# Refining a minibinder against a DUF6471 protein

The starting design is a 75-residue minibinder that pairs its strands with a strand of its target, a DUF6471 domain-containing protein from Herbaspirillum rubrisubalbicans.

Target sequence: MHLGQRNSCVSTEVYDSPKISKYKVIVSENFVSWVNLAARVVRVVLARKDITYGELVKGLEQYGHSESEKSLASRVATGRVRVSLLLQILHVSGVELPALWKPSSTNTKNWEKHAQSVIAAEMAFSRYVDRDEVIRKLVSLGAGFTEKTLDGYIKGGTLFLPVFLRLLFILRSPSLEMFLDYSDVVEAATMDVQSGNEHQD

Starting design: MLEVSKRVFLRFRRLVRRFKRAVERGDRRRARRIYRRLKRFIRRHFGLPPEYLPFLQLEAPDGSTEIVGEAVLEV

Here is the predicted structure of the unmutated complex.
Amino acid sequence: MHLGQRNSCVSTEVYDSPKISKYKVIVSENFVSWVNLAARVVRVVLARKDITYGELVKGLEQYGHSESEKSLASRVATGRVRVSLLLQILHVSGVELPALWKPSSTNTKNWEKHAQSVIAAEMAFSRYVDRDEVIRKLVSLGAGFTEKTLDGYIKGGTLFLPVFLRLLFILRSPSLEMFLDYSDVVEAATMDVQSGNEHQD
Amino acid sequence: MLEVSKRVFLRFRRLVRRFKRAVERGDRRRARRIYRRLKRFIRRHFGLPPEYLPFLQLEAPDGSTEIVGEAVLEV
């Protein structure tokens, strides 16, 4: 039986000796890892309150988020959760917010503004004063956008959760450990984008 | 891992970049149109089901990389 990966580092690769075909397409294990961590955050929240996706969908409808149970579950599994949606999920679920995420005013009807304030609070709490260095580190952890675009997402509060988790890791935020085992986040962070470029095995 | 011809790689990378640009500009209709082309492209040229598209990483011989990545989250 054949393993089915003719482009792997198995013996059949010996015949592919010319270096002229080193254009590669691989599965990004880095992106998969961060998507899986993002999904785990949501699952931890739901598990803490013993909430089903059906119950979550109904709760979110009361705040204007209309989506089927199947669609929401798929969104979570694929990491398509913005920080604003995570905050809605936390609110509907009744899970206590990290201290840095608590609203600074009583006017929190706008989930996007709440997300902006959360990201701003996380940035302000950090010892890092060099915003450009933080953005460069986001790119080095595999956030697949330009630095200009990431800067805009940070300012606008429109980050997706997989990118937001990278940000929290870079900032060494204590908020991460409320939802994830820190060692699992370190593992994802050390499985960086450049691993595909550096395995010459 | 798939080693691909330079021609196929550059065509795929160009489509990925056009997709990302449409996403970053907020041109949702154009982004979805290009996304469908990307799904067909990976099936035809890589033999991969469309579910793999978000997770693909491109690696050029000069060491440069590009991820399809988070842009897919917008569609």
């Amino acid at each position: 039986m054949h393993l089915g990966q003719r482009n792997s580092c198995v013996s059949t690769e010996v015949y592919d000796s010319p270096k002229i075909s080193k254009y590669k397409v691989i599965v990004s294990e880095n992106f998969v890892s961060w998507v899986n961590l993002a999904a785990r955050v949501v699952r931890v929240v739901l598990a803490r309150k013993d909430i089903t996706y059906g119950e979550l969908v109904k709760g979110l409808e009361q705040y204007g988020h209309s989506e089927s149970e199947k669609s929401l579950a798929s969104r979570v599994a694929t990491g398509r959760v913005r920080v604003s949606l995570l905050l809605q999920i936390l609110h509907v679920s009744g899970v206590e917010l990290p201290a840095l995420w608590k609203p600074s005013s009583t006017n929190t009807k706008n989930w996007e503004k709440h997300a902006q304030s959360v990201i701003a609070a996380e940035m302000a709490f950090s010892r890092y004063v060099d915003r450009d260095e933080v953005i460069r580190k986001l790119v080095s952890l595999g956030a697949g956008f330009t630095e200009k675009t990431l800067d805009g997402y940070i300012k606008g509060g429109t980050l997706f959760l997989p990118v937001f988790l990278r940000l929290l890791f870079i900032l060494r935020s204590p908020s991460l450990e409320m939802f994830l085992d820190y060692s699992d986040v370190v593992e994802a962070a050390t499985m960086d984008v450049q691993s595909g470029n550096e395995h010459q095995d | 891992m798939l080693e691909v011809s330079k021609r196929v790689f550059l065509r795929f990378r160009r489509l990925v970049r056009r997709f990302k640009r449409a996403v970053e500009r907020g041109d949702r209709r154009r982004a979805r149109r290009i996304y469908r082309r990307l799904k067909r492209f990976i099936r035809r040229h890589f033999g991969l089901p469309p579910e793999y598209l978000p997770f693909l990483q491109l690696e050029a011989p000069d060491g440069s990389t590009e991820i399809v990545g988070e842009a897919v989250l917008e569609v």

Binder Leu2, Val4, Gln57 and Glu59 make backbone hydrogen bonds along target Tyr23 to Ile26, while binder Val4, Lys6, Phe9 and Pro61 gather around target Tyr23. Farther along, binder Phe55 rests on target Phe31, and the binder's last helix lies against target Arg80, Phe145 and Phe160.

All structures and binding effects here are computed and would need experiments to confirm them. Each variant is made from, and compared with, the parent sequence, meaning the best design so far.

## P54M/Q57E

With P54M/Q57E, computed binding goes up sharply. Binder Pro54 only grazes target Phe31, whereas Met54 reaches target Arg80 and Phe160. Binder Glu57 keeps the backbone bond to target Ile26 and, in a shifted pose, lies against target Phe145 and hydrogen-bonds to Thr146 and Thr149. A carboxylate suits these hydroxyl and backbone donors, although either mutation could supply the gain. Both are carried forward.

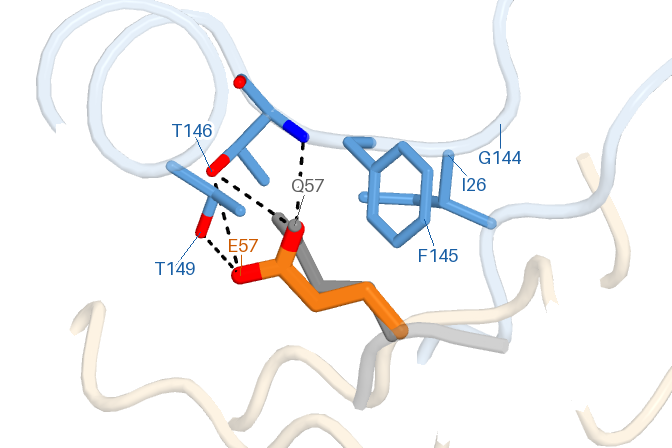
Q57E beside target Phe145, Thr146 and Thr149, with the old side chain gray, the new one orange and target residues blue. The close-ups each come from a single predicted structure, whose polar contacts are dashed; the text counts only contacts that most of the models share.

## E3R/E57L/P61N

E3R/E57L/P61N is far less likely to bind, by the model, and has no reliable pose. Plausibly, arginine repels target Lys22, the salt-bridge partner of binder Glu3, while leucine's side chain cannot hydrogen-bond to the target threonines. The fit of binder Pro61 against target Ser21 to Tyr23 may suffer too.

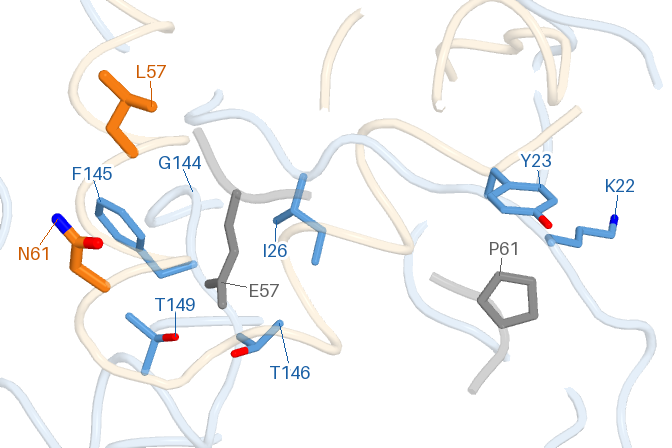
E57L and P61N with target Lys22, Tyr23, Thr146 and Thr149.

## P49S/T65S

P49S/T65S comes out ahead in the prediction. Binder Ser49 brushes target Phe31, where Pro49 has no lasting contact, and Ser65 gives up threonine's faint touch on target Thr146 and Thr149. These small differences do not explain the gain. Both serines join the parent sequence.

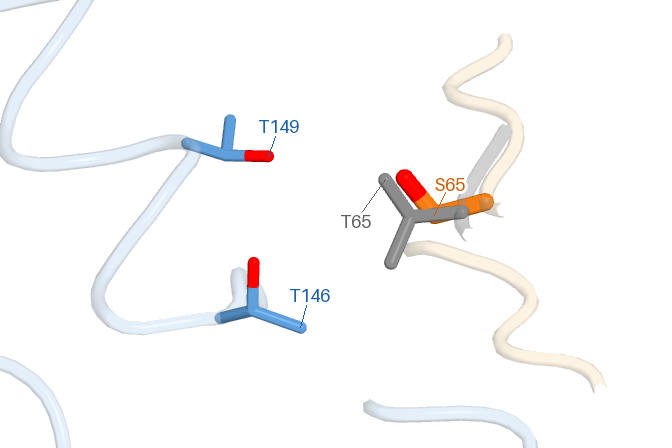
T65S near target Thr146 and Thr149.

## F9L/E57N

F9L/E57N underperforms badly in silico, and its placement is uncertain. Leucine removes an aromatic partner of target Tyr23. Asparagine, shorter than glutamate and neutral, may fall short of target Thr146 and Thr149.

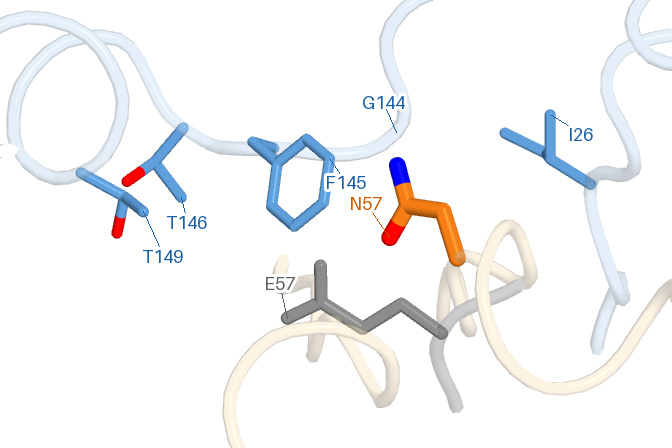
E57N with target Ile26, Thr146 and Thr149.

## V4M/F12L

V4M/F12L is inferior by the score. Binder Met4 keeps valine's contacts with target Tyr23 and Val25 and adds Lys24, while binder Leu12, like Phe12, only skims target Val25. Binder Glu59 gains a salt bridge to target Lys24, but binder Phe46 leaves target Val25. The new contacts may not repay the disturbed hydrophobic packing.

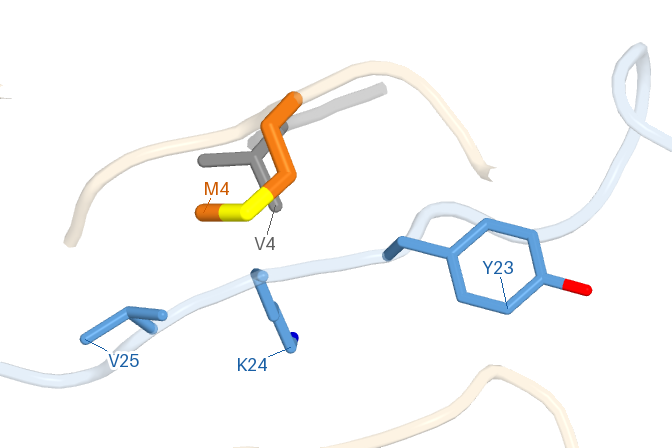
V4M against target Tyr23, Lys24 and Val25.

## E3Y/M54R

Computed binding goes down steeply with E3Y/M54R. Binder Tyr3 trades the salt bridge with target Lys22 for contact with Lys24. Binder position 54 moves from target Arg80 and Phe160 to Phe31 and Thr78, and the pose changes. Repulsion from target Arg80 could contribute, but the two mutations are not separated.

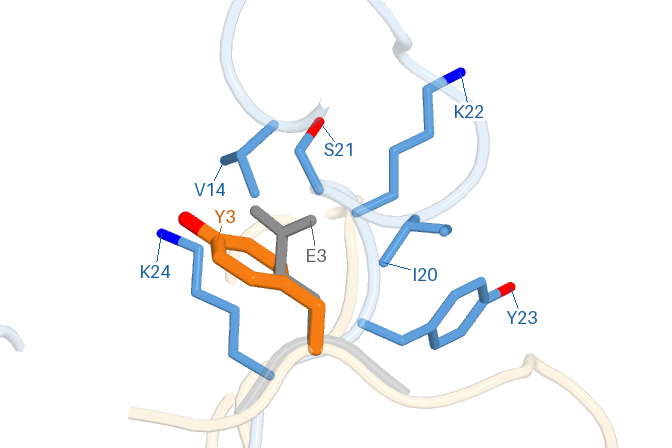
E3Y with target Lys22, Tyr23 and Lys24.

## L56I/E57R

L56I/E57R comes out far behind in the prediction. Binder Leu56 sits against target Val25 and Val27, whereas Ile56 only grazes that strand as the binder repositions. Binder Arg57 keeps the backbone bond to target Ile26 but loses both threonines, probably because its side chain donates hydrogen bonds where glutamate accepts them.

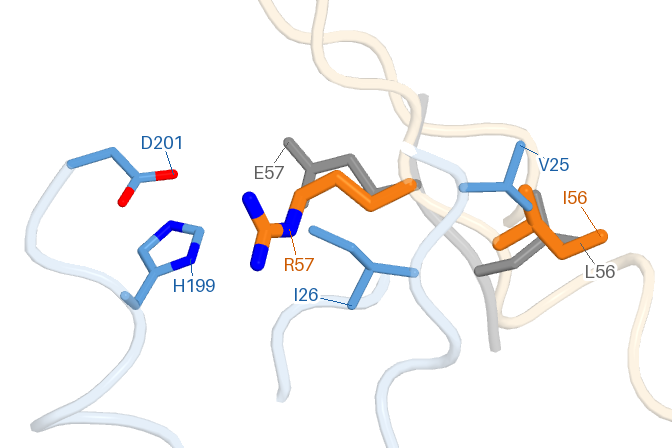
L56I and E57R beside target Val25 and Ile26.

## E3Y/L56I

E3Y/L56I is greatly inferior by the score, with no dependable pose. It alters the binder side chains that meet target Lys22, Val25 and Val27. Each mutation has already appeared in a losing pair, but never alone, so the cause stays open.

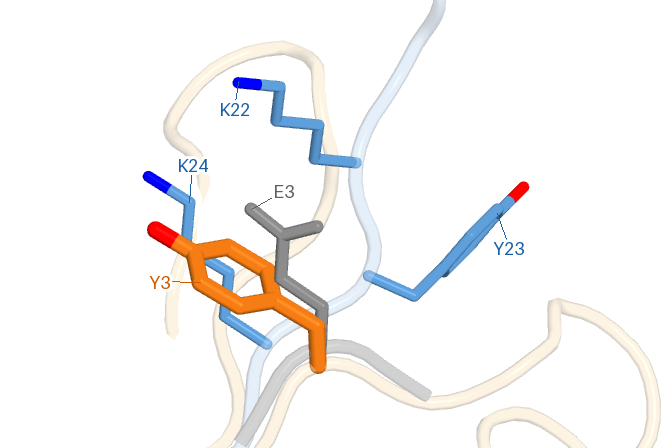
E3Y near target Lys22 to Lys24.

## K6A/E59Q/A60K

K6A/E59Q/A60K strongly underperforms in silico. Binder Ala6 still meets target Tyr23, binder Gln59 keeps the backbone bond to target Lys24 and adds contact with Ile26, and binder position 60 stays marginal. The contacts do not account for so large a drop.

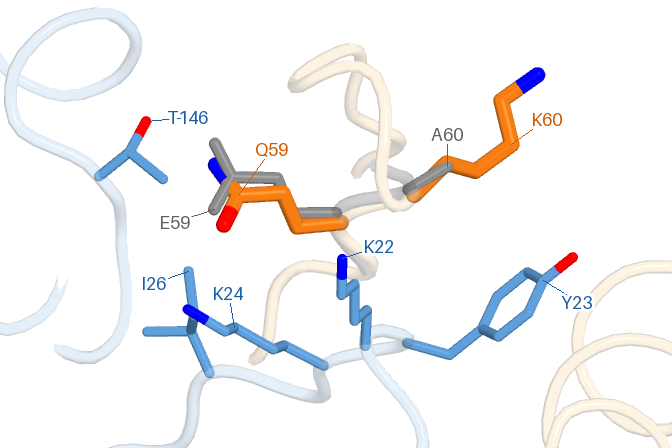
E59Q and A60K with target Lys22, Tyr23, Lys24 and Ile26.

## E59L/P61K

By the model, E59L/P61K is much less likely to bind. No trustworthy pose emerges, but removing an acid and adding a base near target Lys22 and Lys24 could be electrostatically costly. Losing proline may also loosen the binder's loop.

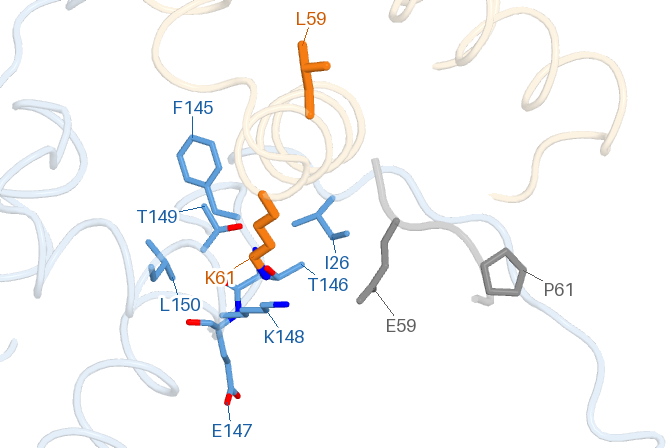
E59L and P61K, shown with target Ile26, Phe145 and Thr146.

## Y52H/L56K/P61S

Y52H/L56K/P61S falls far behind in the prediction and cannot be placed reliably. Lysine puts a charge where binder Leu56 meets target Val25 and Val27, a likely mismatch. The other mutations change partners of target Phe31 and Tyr23.

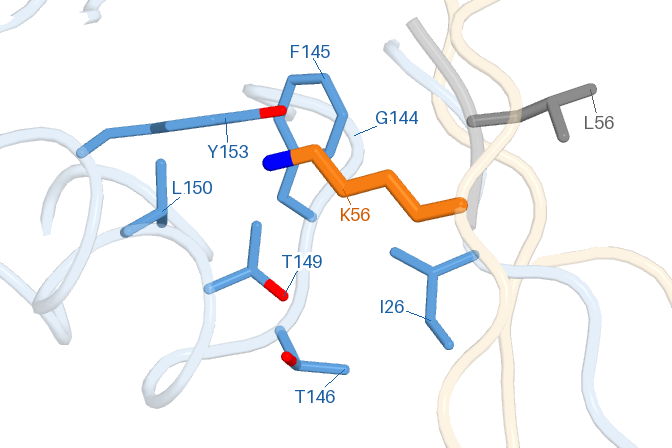
L56K with target Ile26, Phe145 and Thr149.

## E59N/I67V

For E59N/I67V, computed binding drops a long way and the pose is unresolved. Asparagine generally favors strands less than glutamate and might weaken pairing with target Lys24. Valine trims a side chain that rests on target Phe145 and Tyr153.

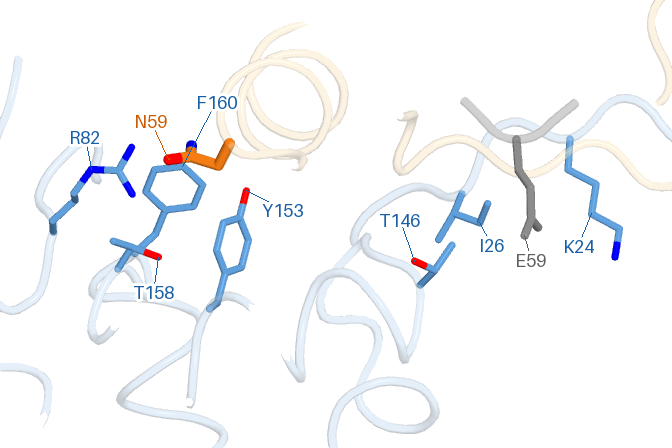
E59N, shown with target Lys24, Ile26 and Tyr153.

## Y52A/L56I/I67P

Y52A/L56I/I67P outperforms the parent sequence in silico. Binder Ala52 still contacts target Phe31, binder Ile56 keeps target Val27 but not Val25, and binder Pro67 stays on target Phe145 while exchanging Tyr153 for Thr149. Binder Glu70 now hydrogen-bonds to target Tyr153, and binder Met54 adds target Gly79, so the benefit may lie in how the neighbors settle.

All three mutations are carried forward. Isoleucine at binder position 56 is evidently acceptable in this setting, as is losing the salt bridge from binder Glu3 to target Lys22.

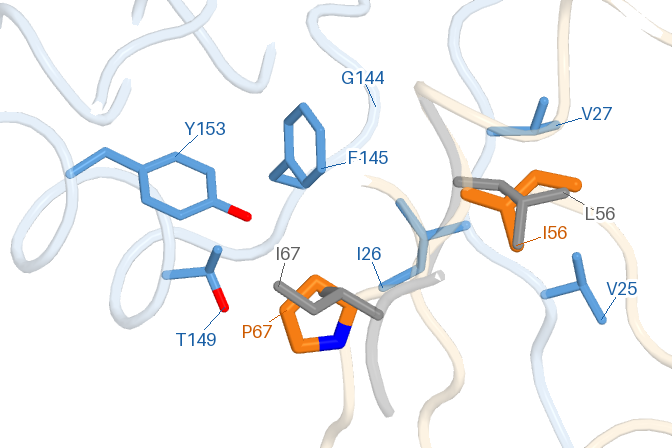
L56I and I67P with target Val25, Val27, Phe145, Thr149 and Tyr153.

## A52Y/I56L/E57Q

A52Y/I56L/E57Q is far inferior by the score. In an altered pose, binder Tyr52 has no lasting target contact, and Leu56 meets target Val25 instead of Val27. Binder Gln57 leaves the target threonines and hydrogen-bonds to Ser28. Two of the mutations merely restore residues of the previous parent sequence, so loss of the carboxylate is the likeliest cause, even though glutamine is nearly the same shape.

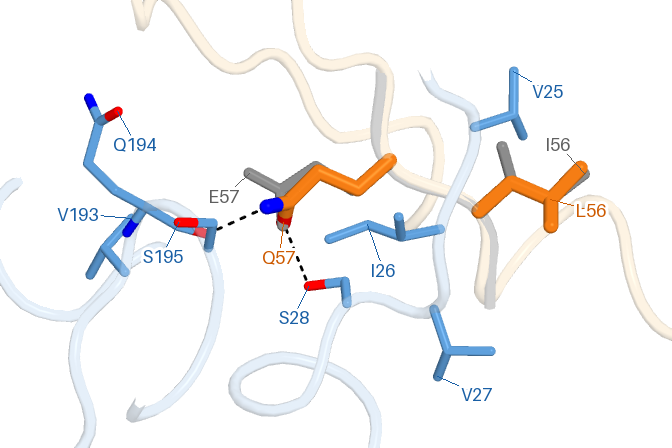
I56L and E57Q along target Val25 to Ser28.

## M1R/E3D/P61N

M1R/E3D/P61N sends computed binding far down and yields no credible pose. Arginine brings positive charge to where binder Met1 touches target Lys24, aspartate shortens the reach toward target Lys22, and asparagine removes the proline ring beside target Tyr23. Any of these could matter.

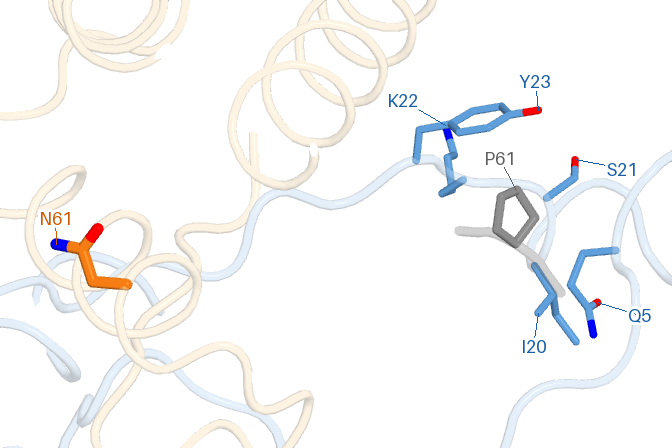
P61N with target Ser21, Lys22 and Tyr23.

## Y35L/E59Y/V72I

Y35L/E59Y/V72I trails by a wide margin in the prediction, with its position on the target unclear. In the parent sequence, binder Tyr35 grazes target Arg80 and binder Val72 leans on it. Reshaping that patch may hurt, as may replacing binder Glu59 with a bulky neutral ring beside target Lys24 and Ile26.

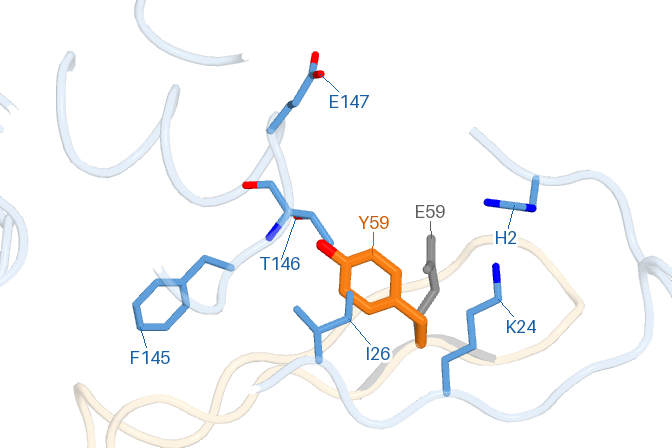
E59Y with target Lys24, Ile26 and Phe145.

## The resulting design and what the target favors

The best design carries P49S/Y52A/P54M/L56I/Q57E/T65S/I67P and is, by the model, far more likely to bind than the start, with a confidently predicted interface.

Final sequence: MLEVSKRVFLRFRRLVRRFKRAVERGDRRRARRIYRRLKRFIRRHFGLSPEALMFIELEAPDGSSEPVGEAVLEV

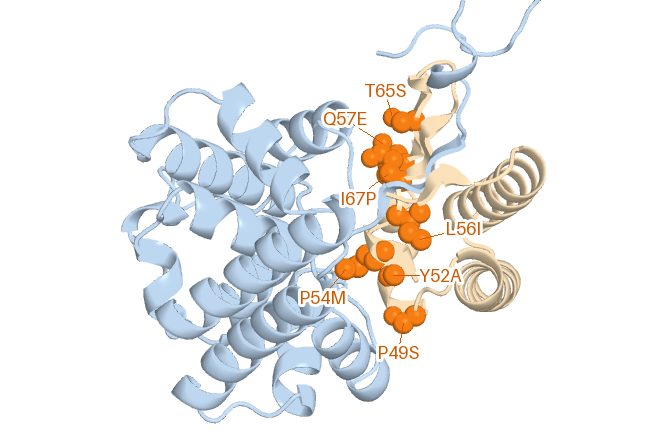
The final complex, with the target pale blue, the binder pale orange and side chains that differ from the start as orange spheres.

The predictions favor backbone pairing with target Tyr23 to Ser28 through binder positions 2, 4, 55, 57 and 59. The clearest side-chain preference is glutamate at binder position 57, accepting hydrogen bonds from target Thr146 and Thr149. Variants with leucine, asparagine, arginine or glutamine there all fare much worse, though each carries other mutations.

Around this polar anchor, the predictions favor nonpolar packing: binder Val4, Phe9 and Pro61 around target Tyr23, leucine or isoleucine at binder position 56 against target Val27, binder Met54 on target Arg80 and Phe160, and binder Phe55 among target Phe31, Phe145 and Phe160.

They disfavor variants that replace binder Glu3, Glu59 or Pro61, put a positive charge at binder position 54 or 56, or add one near target Lys22 and Lys24. Because the mutations come in groups, these are patterns across variants, and the separate effect of each remains uncertain.